The starting design is a nanobody with no reliably predicted position on its target, a Streptosporangium transcriptional regulator with an XRE-family helix-turn-helix domain. All structures and outcomes here are computed rather than measured, so real binding may differ.

Target sequence: MIDPHIAELLGIDPEAPETRRELRAAERDVRLIEELVRLRRARGLTQAQVAERMSRTQPAVSDFERLGGDPHLSTIRRYALAIGAEVTYVVSELDDPPSGPLEHAGER

Starting nanobody: QLQLVESGGGLVQAGGSMRLSCAASHNIESNLVGWHRQAPGKQRELVAKIFPYGTGYADSVKGRFTISRDNTKNTVYLQMNSLKVEDTAVYYCAAFSAMLKKYYWGQGTQVTVSS

Structure prediction before any mutation:
């Protein structure tokens, strides 16, 4: 999952429950963006066409699709609308939720 | 892709202060961002890190160094106080993207502490 060399450099424990939870959440975010891109392509829309619909530049759409940064939820929703897609959310309880202030990945 | 540029290094007298900046090309609010340093003949070591919910420091700099972030400028800072000759090193900014599973490095900035 995470490169062990990177984990050492960051001073994080890749096996910590909080680290694993954060990595799994990041993987879900990647899959969301990948699915949106797949739908854009399936509908024959170019990045330039999506950019026009979003009132954004084509480089901004390219950057979004390449996961160049951490996009705002509004950007994800606008992109989805531009390609004719809807994103819905399901919130579930954790089996063993944290108690108290949240810790960053790998702090333990 | 994410680019990081360090600035603010230079020569400072022992006991002095200096602030390093790490300017990012993209929003890094959700990233773990760290400052590392490498003294001549030594391995690179993590000095300080900042993440959405907290910070961490190496024992050798606790109480003297403070890492902070200005998300409106996509910039992470390292405030270094009570500098010692032992703090002389090249300081590197680095950011980890969990989404991309990539660790990005800046070019480094030299800090020299003279006695």
């Amino acid at each position: 999952m995470i490169d062990p060399h990177i984990a050492e450099l960051l001073g994080i424990d890749p096996e910590a429950p909080e680290t694993r939870r954060e990595l799994r959440a990041a993987e879900r975010d990647v899959r969301l963006i990948e699915e949106l891109v797949r739908l854009r392509r399936a509908r024959g829309l170019t990045q330039a066409q999506v950019a026009e619909r979003m009132s954004r530049t084509q480089p901004a759409v390219s950057d979004f699709e390449r996961l160049g940064g951490d996009p705002h939820l509004s950007t994800i929703r606008r992109y989805a609308l531009a390609i004719g897609a809807e994103v819905t959310y399901v919130v579930s309880e954790l089996d063993d939720p944290p108690s108290g202030p949240l810790e960053h990945a790998g702090e333990r | 892709q994410l680019q990081l540029v360090e600035s603010g290094g230079g020569l400072v007298q022992a006991g002095g202060s200096m602030r390093l900046s790490c300017a990012a090309s993209h929003n890094i609010e959700s990233n773990l961002v760290g400052w590392h340093r490498q003294a001549p003949g030594k391995q690179r070591e993590l000095v300080a890190k900042i993440f959405p919910y907290g910070t961490g420091y190496a024992d050798s700099v606790k109480g003297r160094f403070t890492i902070s972030r200005d998300n409106t400028k996509n910039t992470v800072y390292l405030q270094m106080n009570s500098l010692k000759v032992e703090d002389t090193a090249v300081y590197y900014c680095a950011a980890f993207s969990a989404m991309l599973k990539k660790y990005y490095w800046g070019q480094g900035t030299q800090v020299t502490v003279s006695s």

Residues are numbered sequentially along each chain, not by an antibody scheme. Each trial makes one mutation in the reference, the best design so far.

## Trial 1: Ala98Phe

Binder Ala98, in CDR3, has no dependable contacts in the starting design. What does phenylalanine do here?

Prediction: The mutant is expected to be a stronger binder and becomes the reference. The ring rests against target Glu22 and Leu23, probably giving the loop a nonpolar foothold on that helix.

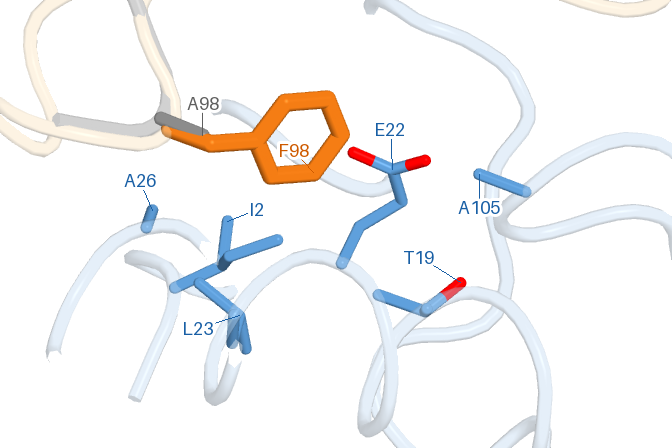
Ala98Phe, with the old side chain gray, the new one orange and target residues, including Glu22 and Leu23, blue. The close-ups each come from a single predicted structure, whose polar contacts are dashed; some don't hold up in repeat predictions, and the text doesn't count them.

## Trial 2: Thr55Ser

In CDR2, binder Thr55 makes a backbone hydrogen bond to target His104. What if it becomes serine?

Prediction: Expected binding is about the same, so the reference stays. Ser55 has no lasting contact, and binder Tyr53 leaves target Leu102, suggesting that neither interaction contributes much.

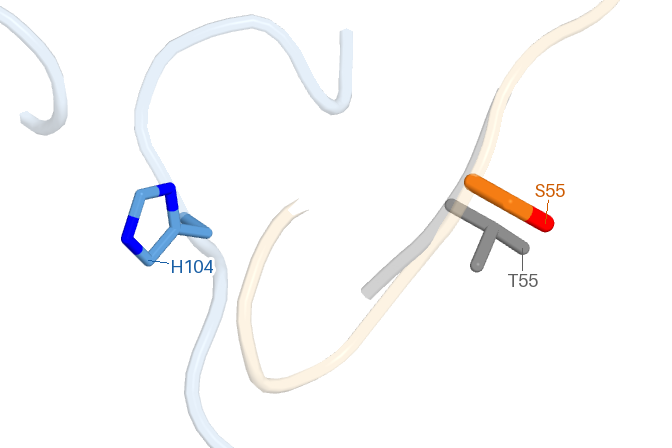
Thr55Ser beside target His104.

## Trial 3: Gly54Thr

Binder Gly54 only grazes target His104. How does threonine compare?

Prediction: A weaker binder is expected, and glycine stays. Thr54 hydrogen-bonds to target Glu22, but the nanobody shifts. Despite new packing elsewhere, CDR1 loses contacts with target Asp63, Gly68 and Asp70. The branched side chain may fit only at that loop's expense.

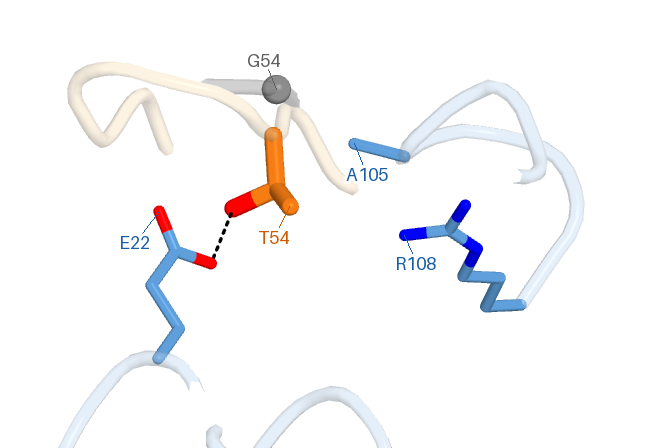
Gly54Thr near target Glu22, Ala105 and Arg108, with the old binder overlaid on the new pose.

## Trial 4: Pro52Asp

Binder Pro52, in CDR2, brushes target Glu22. What follows from a change to aspartate?

Prediction: This design is expected to be a stronger binder and is the new reference. Asp52 lies against target His104, binder Lys49 gains a hydrogen bond to the backbone of target Gly106, and binder Phe51 trades target His104 for Glu22. Removing the rigid proline may let CDR2 settle better, outweighing contacts lost by binder Ser30 and Leu32.

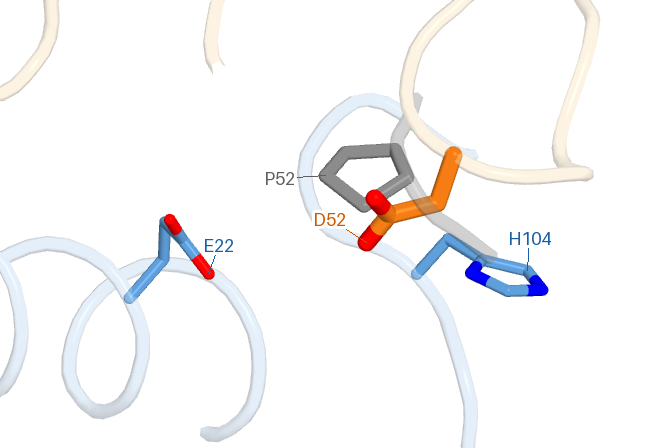
Pro52Asp with target Glu22 and His104.

## Trial 5: Asn27Glu

Binder Asn27, in CDR1, sits against target Asp70. How does glutamate fare?

Prediction: It is expected to make a much weaker binder, so asparagine stays. Glu27 only skims target Gly69, Asp70 and His72. A longer, negatively charged side chain is probably repelled by the aspartate.

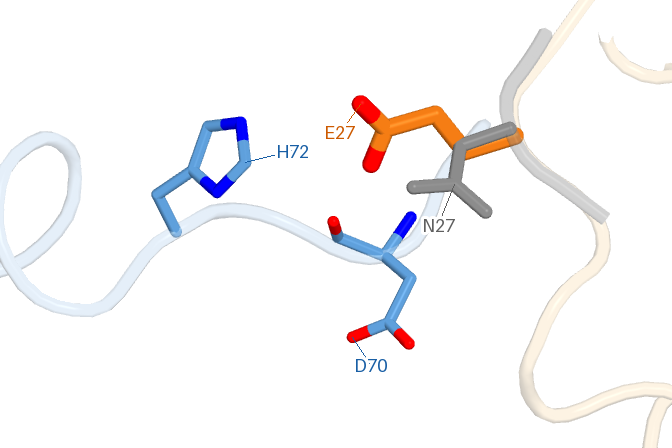
Asn27Glu with target Asp70 and His72.

## Trial 6: Phe96Arg

In CDR3, binder Phe96 contacts target Ile2, Ile6 and Leu10. What happens with arginine?

Prediction: A far weaker binder is expected, and the mutation is dropped. The nanobody can no longer be placed with confidence, likely because a charged group suits this hydrophobic patch poorly.

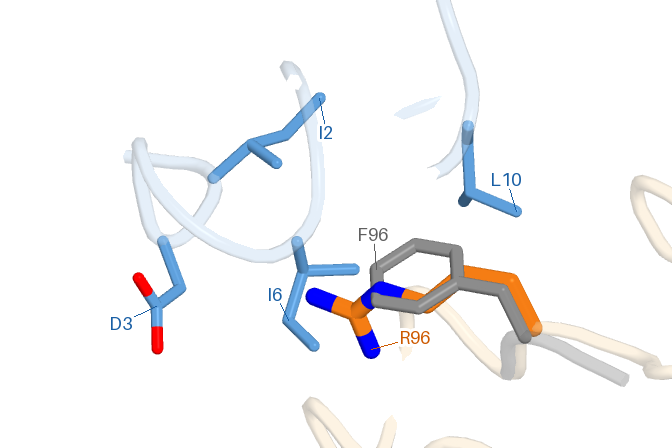
Phe96Arg with target Ile2, Asp3, Ile6 and Leu10.

## Trial 7: His26Arg

Binder His26 hydrogen-bonds to target Asp63 and rests on Gly68. What does arginine change?

Prediction: The mutant is expected to be a weaker binder and is set aside. Arg26 makes only glancing contact with target Gly68 and Gly69. The pose shifts, and binder Asn27 and Ser30 lose their packing against target Asp70. Although its charge complements an aspartate, arginine may be too long for this site.

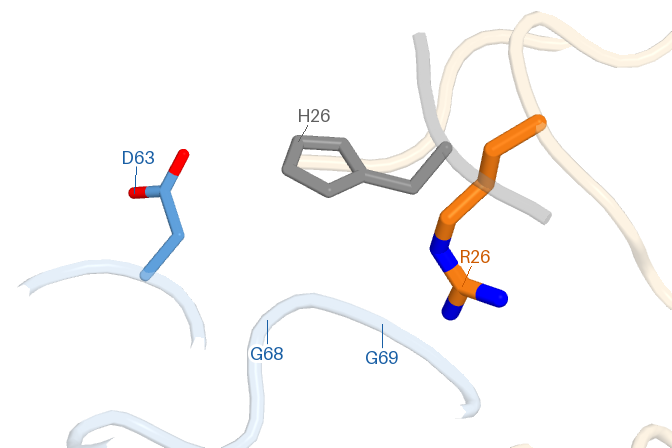
His26Arg with target Asp63, Gly68 and Gly69.

## Trial 8: Tyr103Leu

Binder Tyr103, in CDR3, leans on target Leu9 and Leu10. What if leucine takes its place?

Prediction: The result is expected to be a much stronger binder and becomes the reference. Leu103 touches the same leucines only lightly, so the contacts do not explain the gain. A smaller side chain may relieve crowding against the helix.

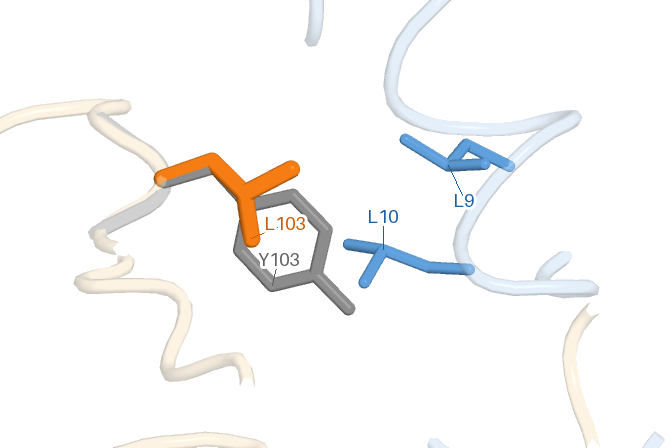
Tyr103Leu with target Leu9 and Leu10.

## Trial 9: Tyr53Gly

Binder Tyr53 just reaches target His104. What comes of removing its side chain?

Prediction: Little change in binding is expected, and the reference stands. Gly53 keeps a faint contact with that histidine. The binder loses contacts with target Ala105 and Gly106, perhaps offset by its Leu32 meeting target Leu10.

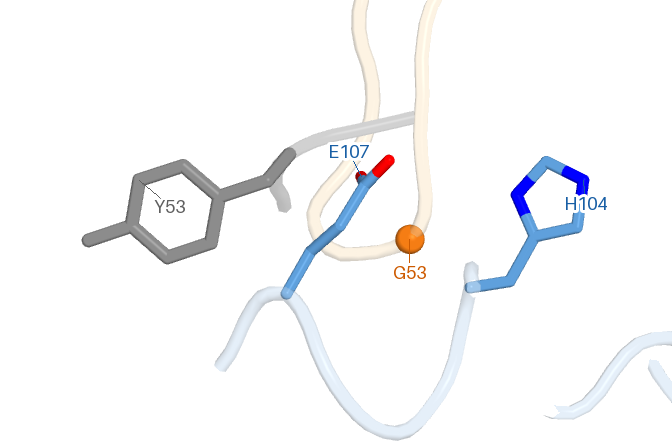
Tyr53Gly near target His104 and Glu107, with the old binder overlaid on the new pose.

## Trial 10: Leu100Trp

Binder Leu100, in CDR3, lies against target Leu67. How does tryptophan compare?

Prediction: It is expected to give a far weaker binder, so leucine stays. Trp100 contacts target Arg66 and Leu67 and hydrogen-bonds to their backbone, and other contacts appear too. However, binder Lys49 loses its hydrogen bond to target Gly106, and binder Phe51 leaves target Ala105. Accommodating the large ring may strain the wider interface.

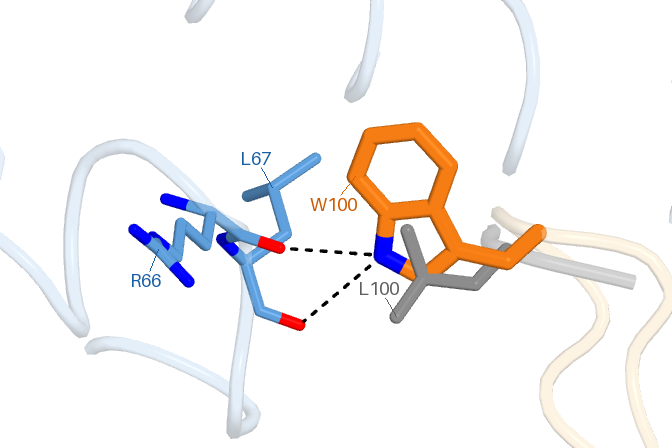
Leu100Trp with target Arg66 and Leu67.

## Trial 11: Glu29Arg

Binder Glu29, in CDR1, is close to target Asp70, which is also negative. What does reversing the binder's charge do?

Prediction: The mutant is expected to bind about as well and is not kept. Arg29 forms a salt bridge with the aspartate and a hydrogen bond to its backbone. The cost of ordering and desolvating arginine may cancel the benefit.

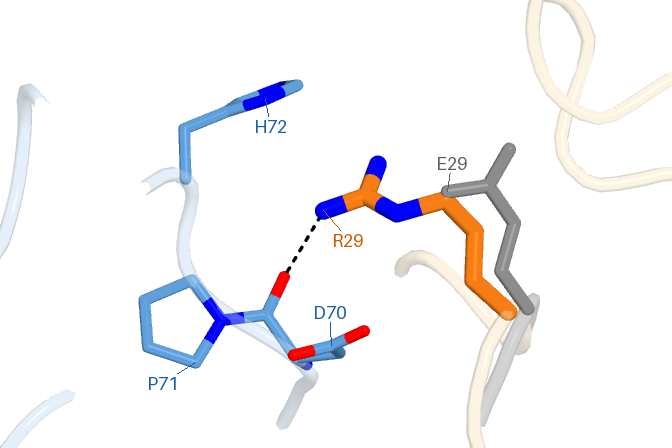
Glu29Arg with target Asp70, Pro71 and His72.

## Trial 12: Phe98Asn

Binder Phe98 now contacts target Glu22, Leu23 and Ala105. What happens with asparagine?

Prediction: A much weaker binder is expected, and phenylalanine remains. Asn98 keeps only target Leu23, while binder Phe51 loses target Glu22 and Ala105. The small polar side chain probably cannot support the packing shared by the two rings.

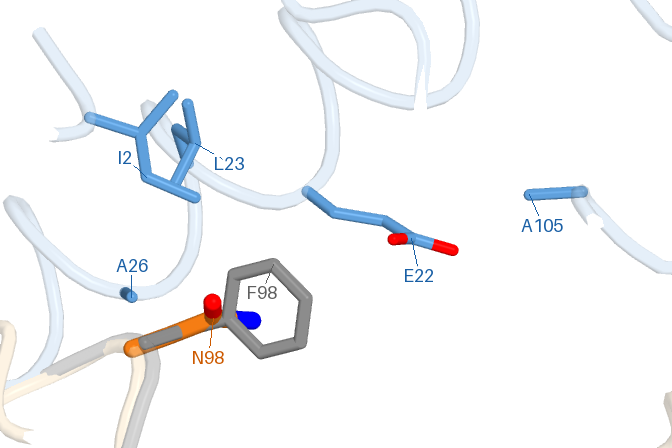
Phe98Asn with target residues including Glu22, Leu23 and Ala105.

## Trial 13: Glu29Leu

What if binder Glu29, still near the like charge of target Asp70, becomes an uncharged leucine?

Prediction: Expected binding hardly moves, leaving the reference as it is. Leu29 merely brushes the aspartate. With negative, positive and neutral residues faring alike, charge here seems unimportant.

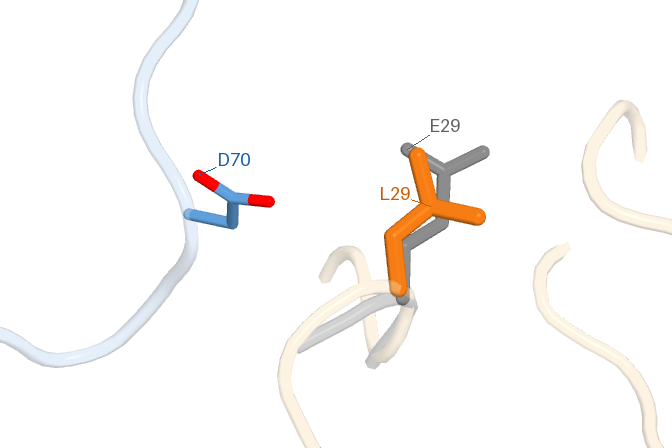
Glu29Leu beside target Asp70.

## Trial 14: Leu103Trp

Binder Leu103 lightly touches target Leu9 and Leu10. What does tryptophan do in its place?

Prediction: The design is expected to be a far weaker binder and is dropped. No dependable pose remains. Leucine outranks both aromatic residues tried here, which suggests that space is limited.

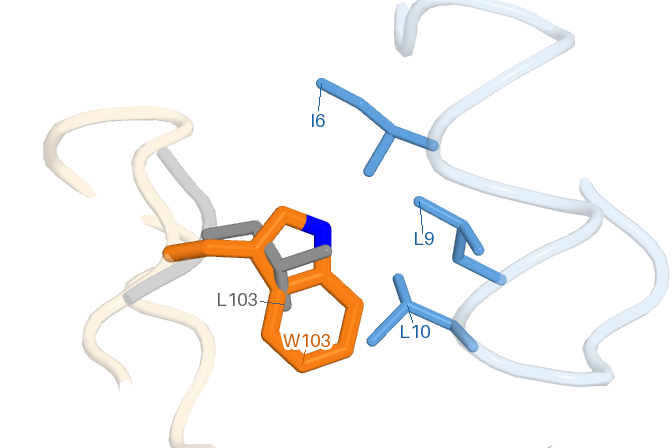
Leu103Trp with target Ile6, Leu9 and Leu10.

## Trial 15: Phe98Ile

How does isoleucine fare in place of binder Phe98, which lies against target Glu22, Leu23 and Ala105?

Prediction: It is expected to make a much weaker binder, so the ring stays. Ile98 contacts target Leu23 and Ala26, while binder Met99 loses that alanine and binder Lys101 loses its salt bridge with target Glu27. Hydrophobicity alone seems insufficient; the ring's reach and flat shape probably matter.

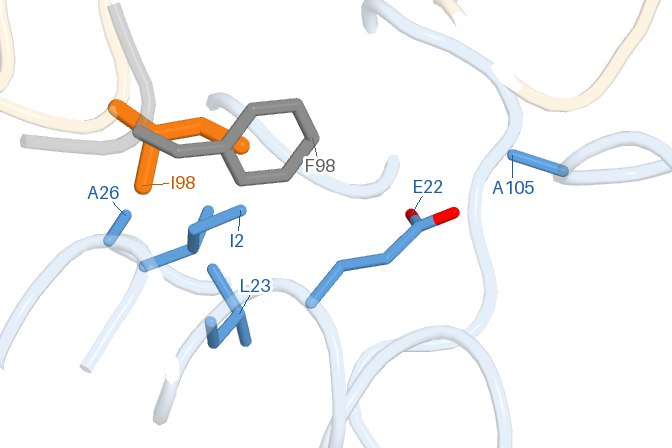
Phe98Ile with target residues including Glu22, Leu23 and Ala26.

## Trial 16: Gly54Ala

Binder Gly54 now grazes target His104 and Glu107. What does adding a methyl group do?

Prediction: A comparable binder is expected, and glycine is retained. Ala54 rests against target His104, while binder Phe98 loses target Ala105, apparently an even trade.

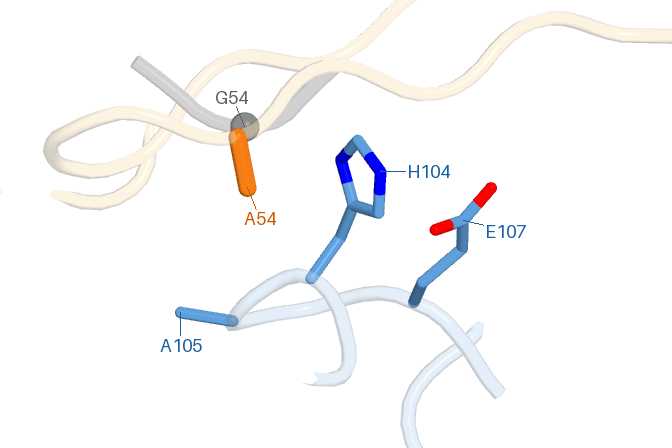
Gly54Ala with target His104, Ala105 and Glu107.

## Trial 17: Tyr53Ala

Binder Tyr53 has marginal contact with target His104. What if it is shortened to alanine?

Prediction: Binding is expected to stay much the same, and the reference is unchanged. Ala53 has no persistent target contact, and the changes elsewhere match those with glycine. The tyrosine ring appears dispensable.

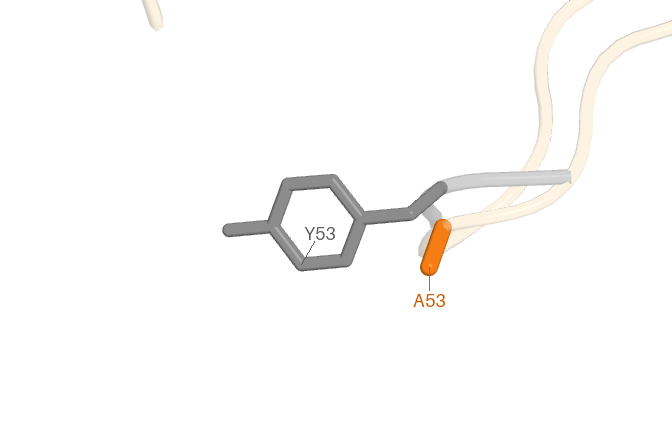
Tyr53Ala, with no target residue near enough to draw.

## The final design

The best design carries Pro52Asp, Ala98Phe and Tyr103Leu. It has a confidently predicted interface and is expected to be a much stronger binder than the start.

Final nanobody: QLQLVESGGGLVQAGGSMRLSCAASHNIESNLVGWHRQAPGKQRELVAKIFDYGTGYADSVKGRFTISRDNTKNTVYLQMNSLKVEDTAVYYCAAFSFMLKKLYWGQGTQVTVSS

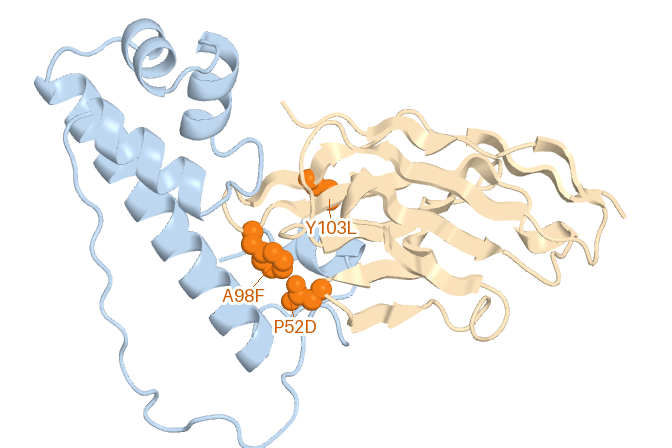
The final complex, with the target pale blue, the binder pale orange and the mutated side chains as orange spheres.

## What does this target want from a binder?

The predictions favor a hydrophobic CDR3 with closely matched shapes. Binder Phe96 covers target Ile2, Ile6 and Leu10, binder Phe98 spans target Glu22, Leu23 and Ala105, and binder Leu100 meets target Leu67. Leucine is also preferred at binder position 103. Binder Met99 and Lys101 add packing and a salt bridge, though neither is varied.

Around this core, they favor compact polar residues: binder His26 by target Gly68, binder Asn27 at target Asp70, and binder Asp52 at target His104. Binder position 54 suits glycine or alanine, while 29, 53 and 55 tolerate the mutations tried.

On the binder, the predictions argue against tryptophan at 100 or 103, arginine at 26 or 96, glutamate at 27, threonine at 54 and loss of the ring at 98. Overall fit appears to matter more than added contacts.